Minibinder variants against a phage gp6-like head-tail connector protein

The target was a phage gp6-like head-tail connector protein from Microbacteriaceae: MVDAFATAVELGTRLNRTFSSDETAWVTSLLKDASTYLREDIIGAQVFPQATVTFTVWPEPEGIVLPQQPVQAVVSVSRDGSDVDYVYRDGRVLIASPLPVDITFTYGYAEAPEGLKRWTMVLVSQTLISLELNLGLTVGGLSSVALDDFKASFADAGDSTGITLSDRNIELIRSQYGTGVWVTGSR

The starting binder was a three-helix design of 68 residues: SEYIEIYRSFQRVIGLYLELFLADKDDPRYRETKKRIVRFIRRALRKHPGLTPRQRRVLRRYVRQLEQ

Folding the sequences together gives this model.
């Protein structure tokens, strides 16, 4: 499973720079951290890559909102290995029976959307440039290793929580990737 | 205050890189934005005697990378 929406090679291409192997390691860590931030704090879903999962749930009268997006297909609804009738409508699985069911569904994009790649790279480059200019760090964070604070990732440190998307940009990202609206395909 | 002016210059550099990421690589804006970043960095290197040697080295590296 790919943890990041973008790679160090892709970021390097946009920055017109080639990362050394040491730089690649910690840039990849930043890309993972930015992707986690987008998934967990902004979107509320994995989004990419595509996966098929099964989970057990108690049906609700208003239907069951699937716990990942975008929903590509509901593969099956079953109880004790037997098929259960359902309707998938408006992002909800409607099941007449009140008893727990196993829902199998496929979610996520097959390829990381270009927009999320760009937002991930924006977050990382803001952080990278800020670190390199403000702290006197070389690319790769080698001076922070000498300070014995290397494992306090910049995304987990108080200063890294200062990575800011404007409220407008957060809402734009949420409207494209984070809503419960059923959407086929994305760029 | 020199510190405030240096800070504004760094924010400008970051903003120009944002423009770089929003442009398609085939878009003329991509190449033009790279040139704008280089011009701005060179101006900042001349304008701010308070930049540290490390900050100067990083900014010069950015120029070299963008001009290769």

The site was largely helical. In the starting model, binder helix 1 lay across a hydrophobic surface that included target Leu15, Met121, Val122 and Ile129. The loop after it met target Arg14 and Arg118, while binder helix 3 ran past target Leu133 and Glu132 toward Asn16 and Arg17.

All structures and binding effects described here were predicted, and none was measured. Each variant was made from, and compared with, the best design up to that point, called the template.

Phe10 to Trp with Arg61 to Gln was predicted to disfavor binding. In the template, binder Phe10 rested against target Leu133, and binder Arg61 formed a salt bridge with target Glu132 while lying near the like charge of target Arg17. The variant could not be placed reliably, so the effects of a larger ring and a lost charge remained unresolved. Neither mutation was kept.

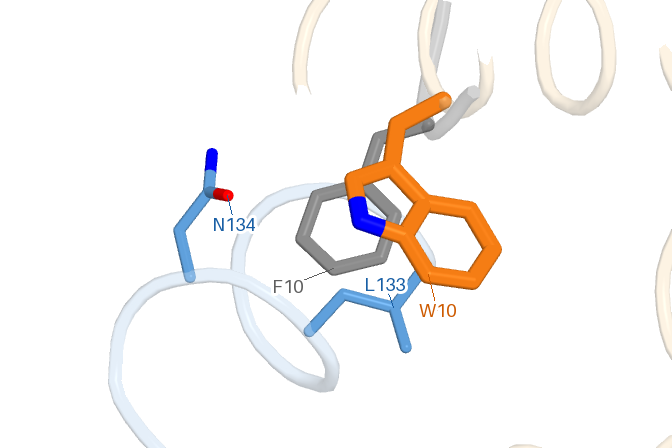
Phe10 to Trp overlaid on the template's pose near target Leu133 and Asn134, with the old side chain gray, the new one orange and target residues blue. Dashes in these pictures mark polar contacts in a single prediction; the text follows the consensus of the predictions, so the two can differ.

In the variant with Lys25 to Leu and Arg29 to Lys, predicted recognition of the target was better. Binder loop residue 25 went from touching target Thr13 and Arg14 to touching Arg14 alone, and position 29 in helix 2 had no lasting contact either way. Removing a positive charge beside an arginine may have helped, though neither mutation was tried alone. This became the template, despite losing the bridge from binder Arg61 to target Glu132.

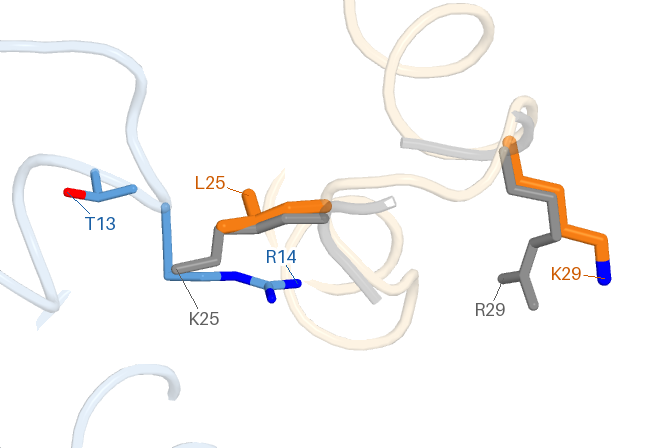
Lys25 to Leu and Arg29 to Lys, shown with target Thr13 and Arg14.

Leu20 to Asp with Arg54 to Asn amounted to a large downgrade in predicted binding. The backbone of binder Leu20, in helix 1, had hydrogen-bonded to target Arg14, and binder Arg54, in helix 3, had leaned on target Gly136. No dependable complex emerged. Aspartate is a poorer helix former than leucine and may have unsettled that backbone, but the cause was not isolated. The template stayed.

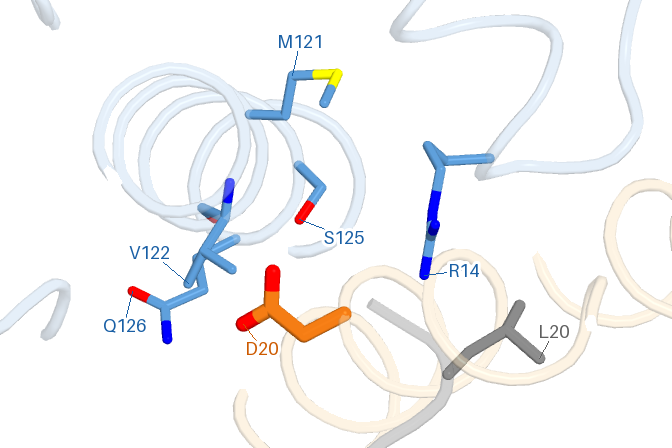
Leu20 to Asp overlaid on the template's pose, with target Arg14, Met121, Val122 and Ser125.

Carrying Leu59 to Ile, the modelled complex appeared far less stable than the template. Binder Leu59, in helix 3, had packed against target Leu133, and the variant had no trustworthy bound arrangement. Isoleucine is just as large and similarly hydrophobic but branches nearer the backbone, which suggested that shape mattered here. Leucine was retained.

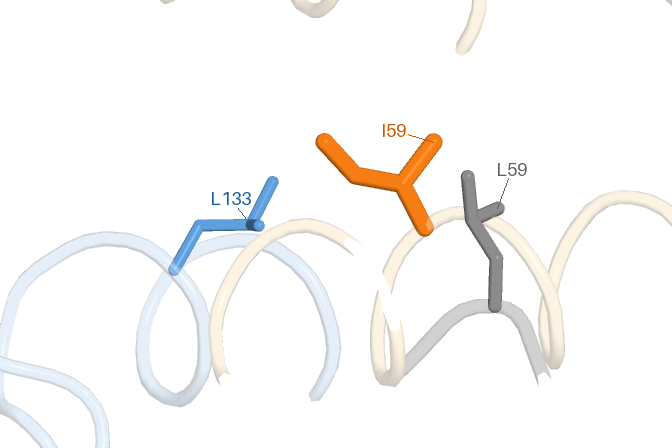
Leu59 to Ile beside target Leu133.

Binding-wise, the variant with Leu25 to Asp and Tyr30 to Trp was predicted to be impaired. Binder Asp25 gained a salt bridge to target Arg14, and binder Arg61 regained its bridge to target Glu132. However, binder Tyr30 had hydrogen-bonded from helix 2 to the backbone of target Arg14, which tryptophan only grazed, and binder Ile14 lost touch with target Ser130. The new charge pairs apparently did not offset the other changes, and the variant was dropped.

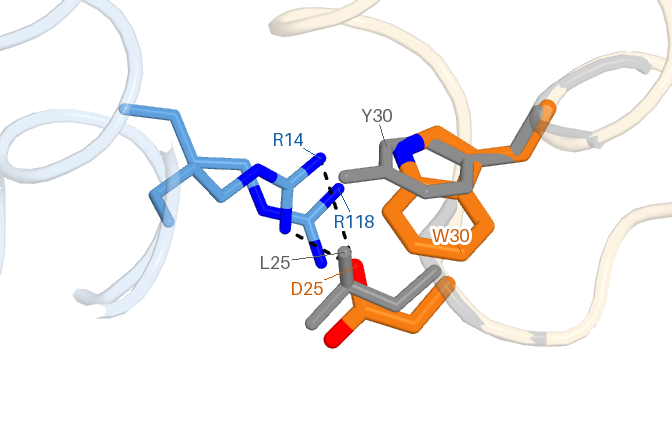
Leu25 to Asp and Tyr30 to Trp near target Arg14 and Arg118, with the template overlaid on the variant's pose.

Ile14 to Leu with Leu18 to Glu, both in helix 1, was computed to favor binding. Binder position 14 stayed against target Gln126 and Ile129 but left Ser130. Binder Glu18 preserved leucine's contact with target Val122 and added a hydrogen bond to target Asn169, so it may have suited a border between nonpolar and polar surface. Elsewhere, binder Phe10 reached target Leu135, and binder Arg54 traded target Gly136 for the backbone of Leu131 and Glu132. Both mutations entered the template, their separate shares unknown.

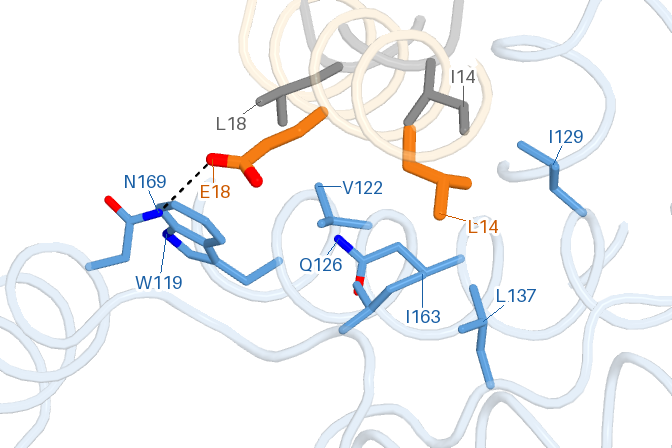
Ile14 to Leu and Leu18 to Glu among target Val122, Gln126, Ile129 and Asn169.

With Phe10 to Tyr and Gln65 to Phe, predicted recognition was intact but no better. The ring at binder position 10 stayed on target Leu133 and exchanged Leu135 for Ser130. Binder position 65, late in helix 3, kept its backbone hydrogen bond to target Asn16 and its packing against Arg17, so those contacts seemed not to require glutamine. The template was unchanged.

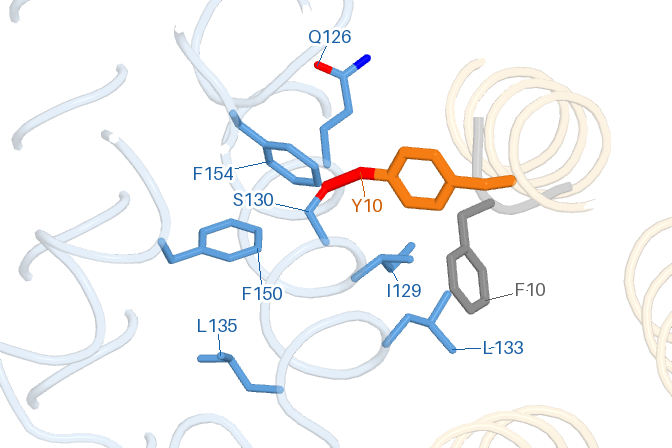
Phe10 to Tyr near target Ser130, Leu133 and Leu135.

Arg54 to Leu was a neutral mutation for predicted binding. The binder's arginine had hydrogen-bonded to the backbone of target Leu131 and Glu132 and touched Asn134. Leucine sat against target Gly136 instead, and binder Phe10 parted from target Leu135. Those hydrogen bonds therefore seemed to add little overall, although Arg54 remained in the template.

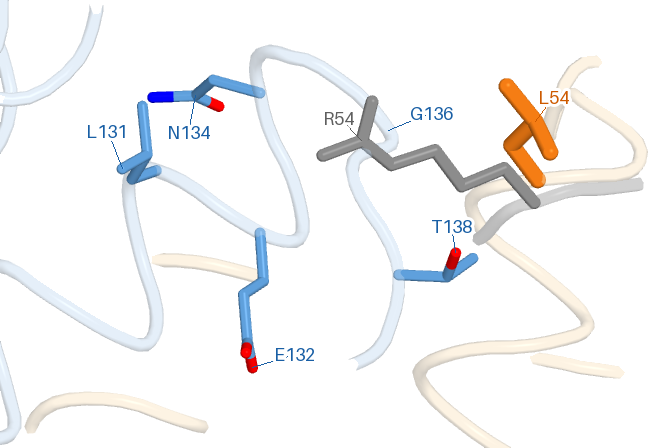
Arg54 to Leu with target Leu131, Glu132, Asn134 and Gly136.

Carrying Arg61 to Tyr, the modelled complex appeared about as stable as the template. The binder gave up its salt bridge with target Glu132, but also shed a positive charge near target Arg17. Tyrosine hydrogen-bonded to that arginine and lay against it, while binder Gln65 lost contact with it. Gains and losses plausibly cancelled, and the mutation was not adopted.

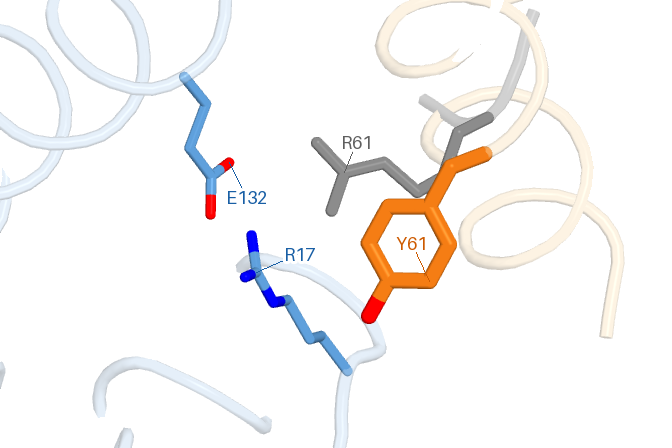
Arg61 to Tyr with target Arg17 and Glu132.

In binding terms, the variant with Gln55 to Thr and Leu59 to Val was predicted to be severely impaired. Both original helix 3 residues had pressed against target Leu133, and binder Gln55 had also hydrogen-bonded to its backbone. The shorter, beta-branched replacements scarcely reached it, and binder Arg54 lost contact with target Leu131 and Asn134. This fitted the earlier hint that target Leu133 needed a close match in shape, without separating the two mutations. Both were discarded.

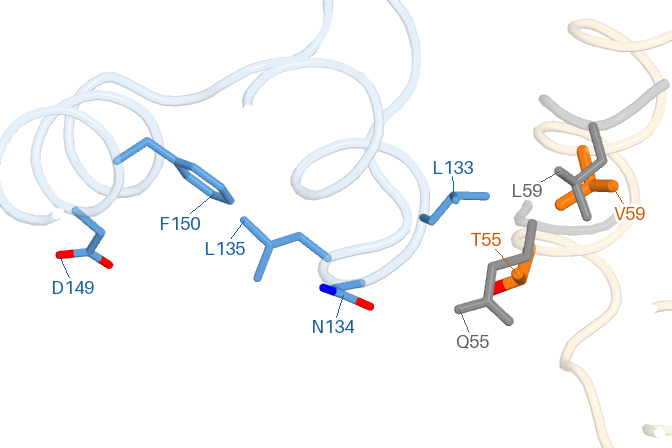
Gln55 to Thr and Leu59 to Val near target Leu133, Asn134 and Leu135.

Glu18 to Asn with Tyr30 to Asp was predicted to disfavor binding. Binder position 18 left target Val122 and Asn169 for a hydrogen bond to Gln126. Binder position 30 replaced its bond to the backbone of target Arg14 with a salt bridge to that residue. Meanwhile, the backbones of binder Phe21 and Leu22 lost their hydrogen bonds to target Arg14 and Arg118, respectively. Looser seating of the end of helix 1 may have been the cost, and the template stayed.

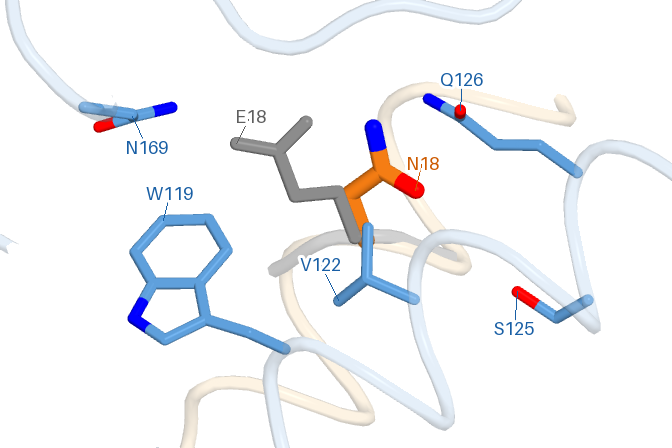
Glu18 to Asn near target Val122, Gln126 and Asn169.

In the variant with Tyr3 to His and Gln11 to His, computed recognition was about the same. These helix 1 positions lay at the fringe of the interface. Binder Tyr3 had only brushed target Ser153, and histidine found no steady partner. Binder position 11 swapped a faint contact with target Gly162 for one with Leu137. Neither mutation was carried forward.

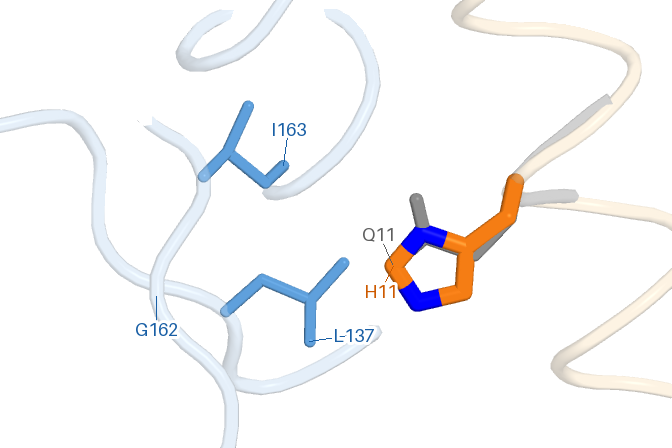
Gln11 to His with target Leu137, Gly162 and Ile163.

Gln55 to Trp with Tyr62 to Met was a large downgrade in predicted binding. Binder Gln55 had held target Leu133 through packing and a hydrogen bond, while binder Tyr62 had covered target Ile129 and hydrogen-bonded to Glu132. The variant's placement was too uncertain to show what happened. Tryptophan's bulk and the loss of tyrosine's ring and hydroxyl were both possible causes, and the pair was rejected.

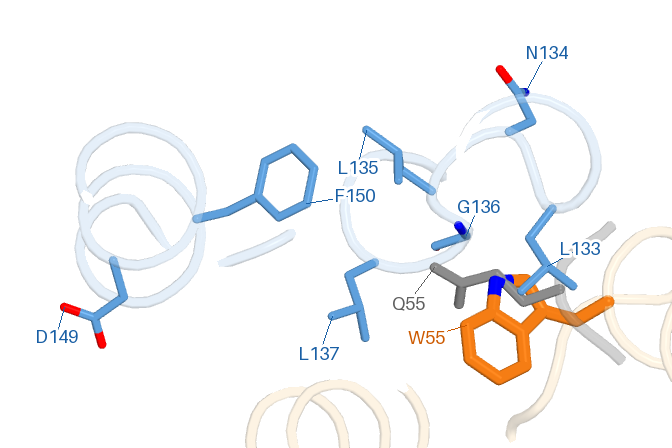
Gln55 to Trp near target Leu133, Asn134, Leu135 and Gly136.

Carrying Phe21 to Ile, the modelled complex appeared more stable than the template. Near the end of binder helix 1, phenylalanine had touched target Leu11, Arg14, Leu15, Met121, Val122 and Ser125. Isoleucine nestled against target Leu15, Arg118, Met121 and Val122, and its backbone hydrogen-bonded to Arg118 as well as Arg14. Binder Leu22 also reached target Val122, although binder Leu20 lost its bond to target Arg14. The smaller side chain may have let the helix end settle more favorably. This variant became the template.

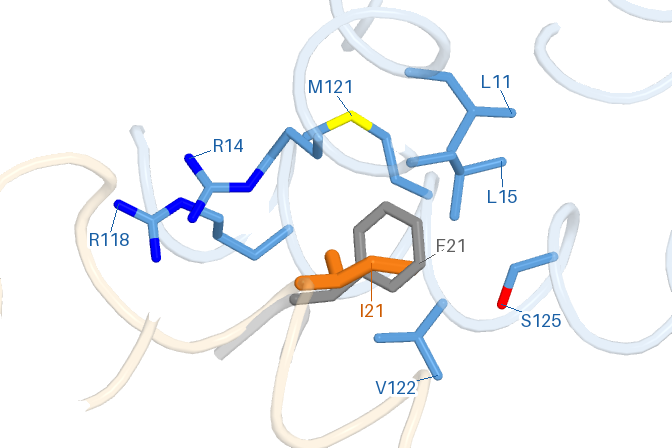
Phe21 to Ile among target Arg14, Leu15, Arg118, Met121 and Val122.

Predicted binding of the variant with Asp24 to Pro and Gln65 to Asn was essentially unchanged. In the binder loop, proline replaced a salt bridge to target Arg118 with packing, and binder Ile21 lost its backbone bond to the same arginine. Binder Asn65 reproduced glutamine's contacts with target Asn16 and Arg17. The salt bridge appeared replaceable in this pairing, and the template stood.

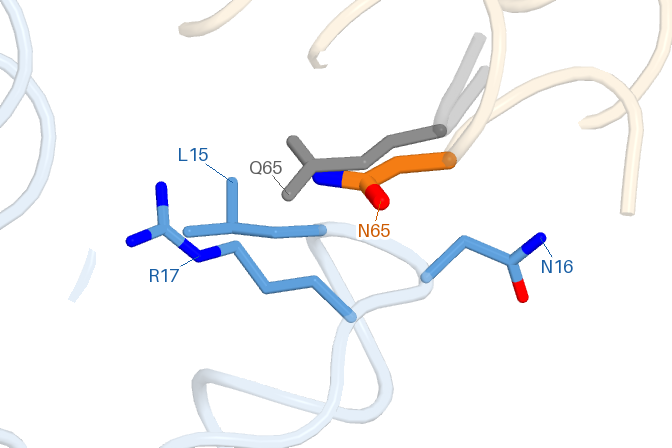
Gln65 to Asn beside target Leu15, Asn16 and Arg17.

Tyr30 to Glu had a neutral influence on computed binding. The binder's tyrosine had hydrogen-bonded to the backbone of target Thr13 and Arg14, whereas glutamate made no persistent contact. Binder Ile21 also lost its bond to target Arg118. Tyr30 was kept, but its apparent dispensability cautioned against blaming the earlier setbacks involving this position on its lost hydrogen bond alone.

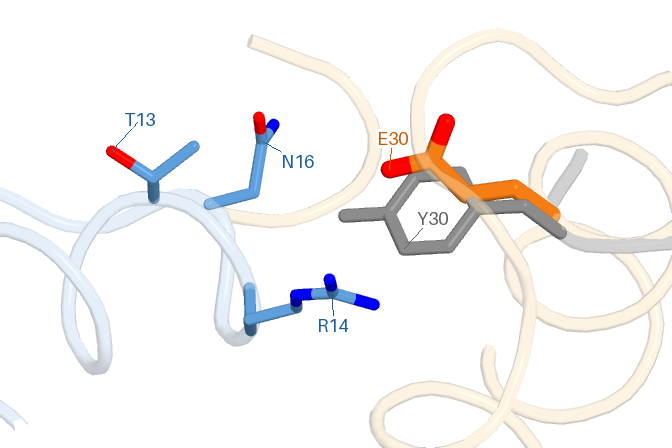
Tyr30 to Glu with target Thr13, Arg14 and Asn16.

With Asp24 to Tyr and Arg54 to Ser, predicted recognition was far poorer. Binder Asp24 had paired with target Arg118, and binder Arg54 had bonded to the backbone of target Leu131 and Glu132. No reliable structure of the complex was obtained. Each position had tolerated a different replacement, so the old contacts did not explain the result. The variant was set aside.

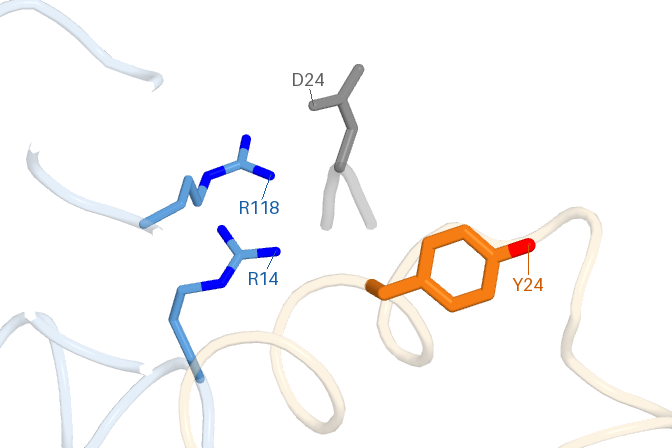
Asp24 to Tyr overlaid on the template's pose, with target Arg14 and Arg118.

The best design overall carried Ile14 to Leu, Leu18 to Glu, Phe21 to Ile, Lys25 to Leu and Arg29 to Lys. Its interface was modelled with confidence, and it was predicted to bind far better than the start.

Its sequence was: SEYIEIYRSFQRVLGLYEELILADLDDPKYRETKKRIVRFIRRALRKHPGLTPRQRRVLRRYVRQLEQ

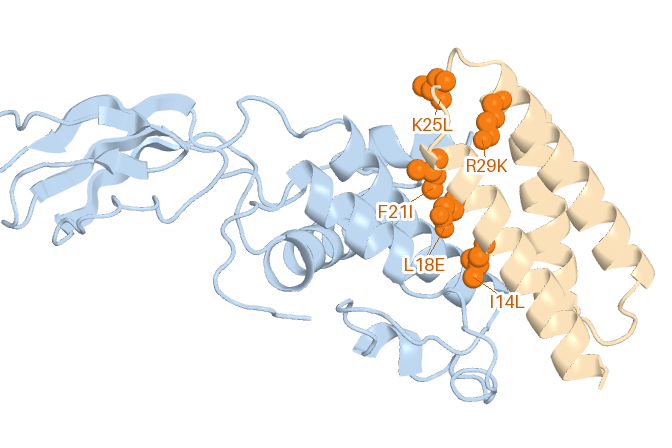
The whole final complex, with the target pale blue, the binder pale orange and side chains that differ from the start as orange spheres.

The predictions favored a binder whose first helix covered the target's hydrophobic surface with well-fitted side chains. Binder Leu14 and Tyr17 met target Ile129, while binder Glu18, Ile21 and Leu22 gathered around target Val122. Isoleucine in place of phenylalanine at binder position 21 was the only gain traced to a single mutation. Binder Leu14 with Glu18, and Leu25 with Lys29, were favored as pairs. Glu18's hydrogen bond to target Asn169 was absent from the final model, whereas the backbone of binder residues 21 to 23 engaged target Arg14 and Arg118.

Around target Leu133 and its neighbors, the predictions favored keeping leucine at binder position 59, with phenylalanine or tyrosine at 10. Paired mutations also supported keeping the hydrogen-bonding glutamine at 55 and tyrosine at 62. Binder positions 3, 11, 24, 30, 54, 61 and 65 each accepted at least one quite different side chain, and new salt bridges to target Arg14 brought no predicted gain in the combinations tried. The clearest thing to avoid was a beta-branched residue at binder position 59. Thr or Trp at 55, Asp at 20, Tyr at 24 and short polar residues at 54 were also suspect, though each was seen only alongside another mutation.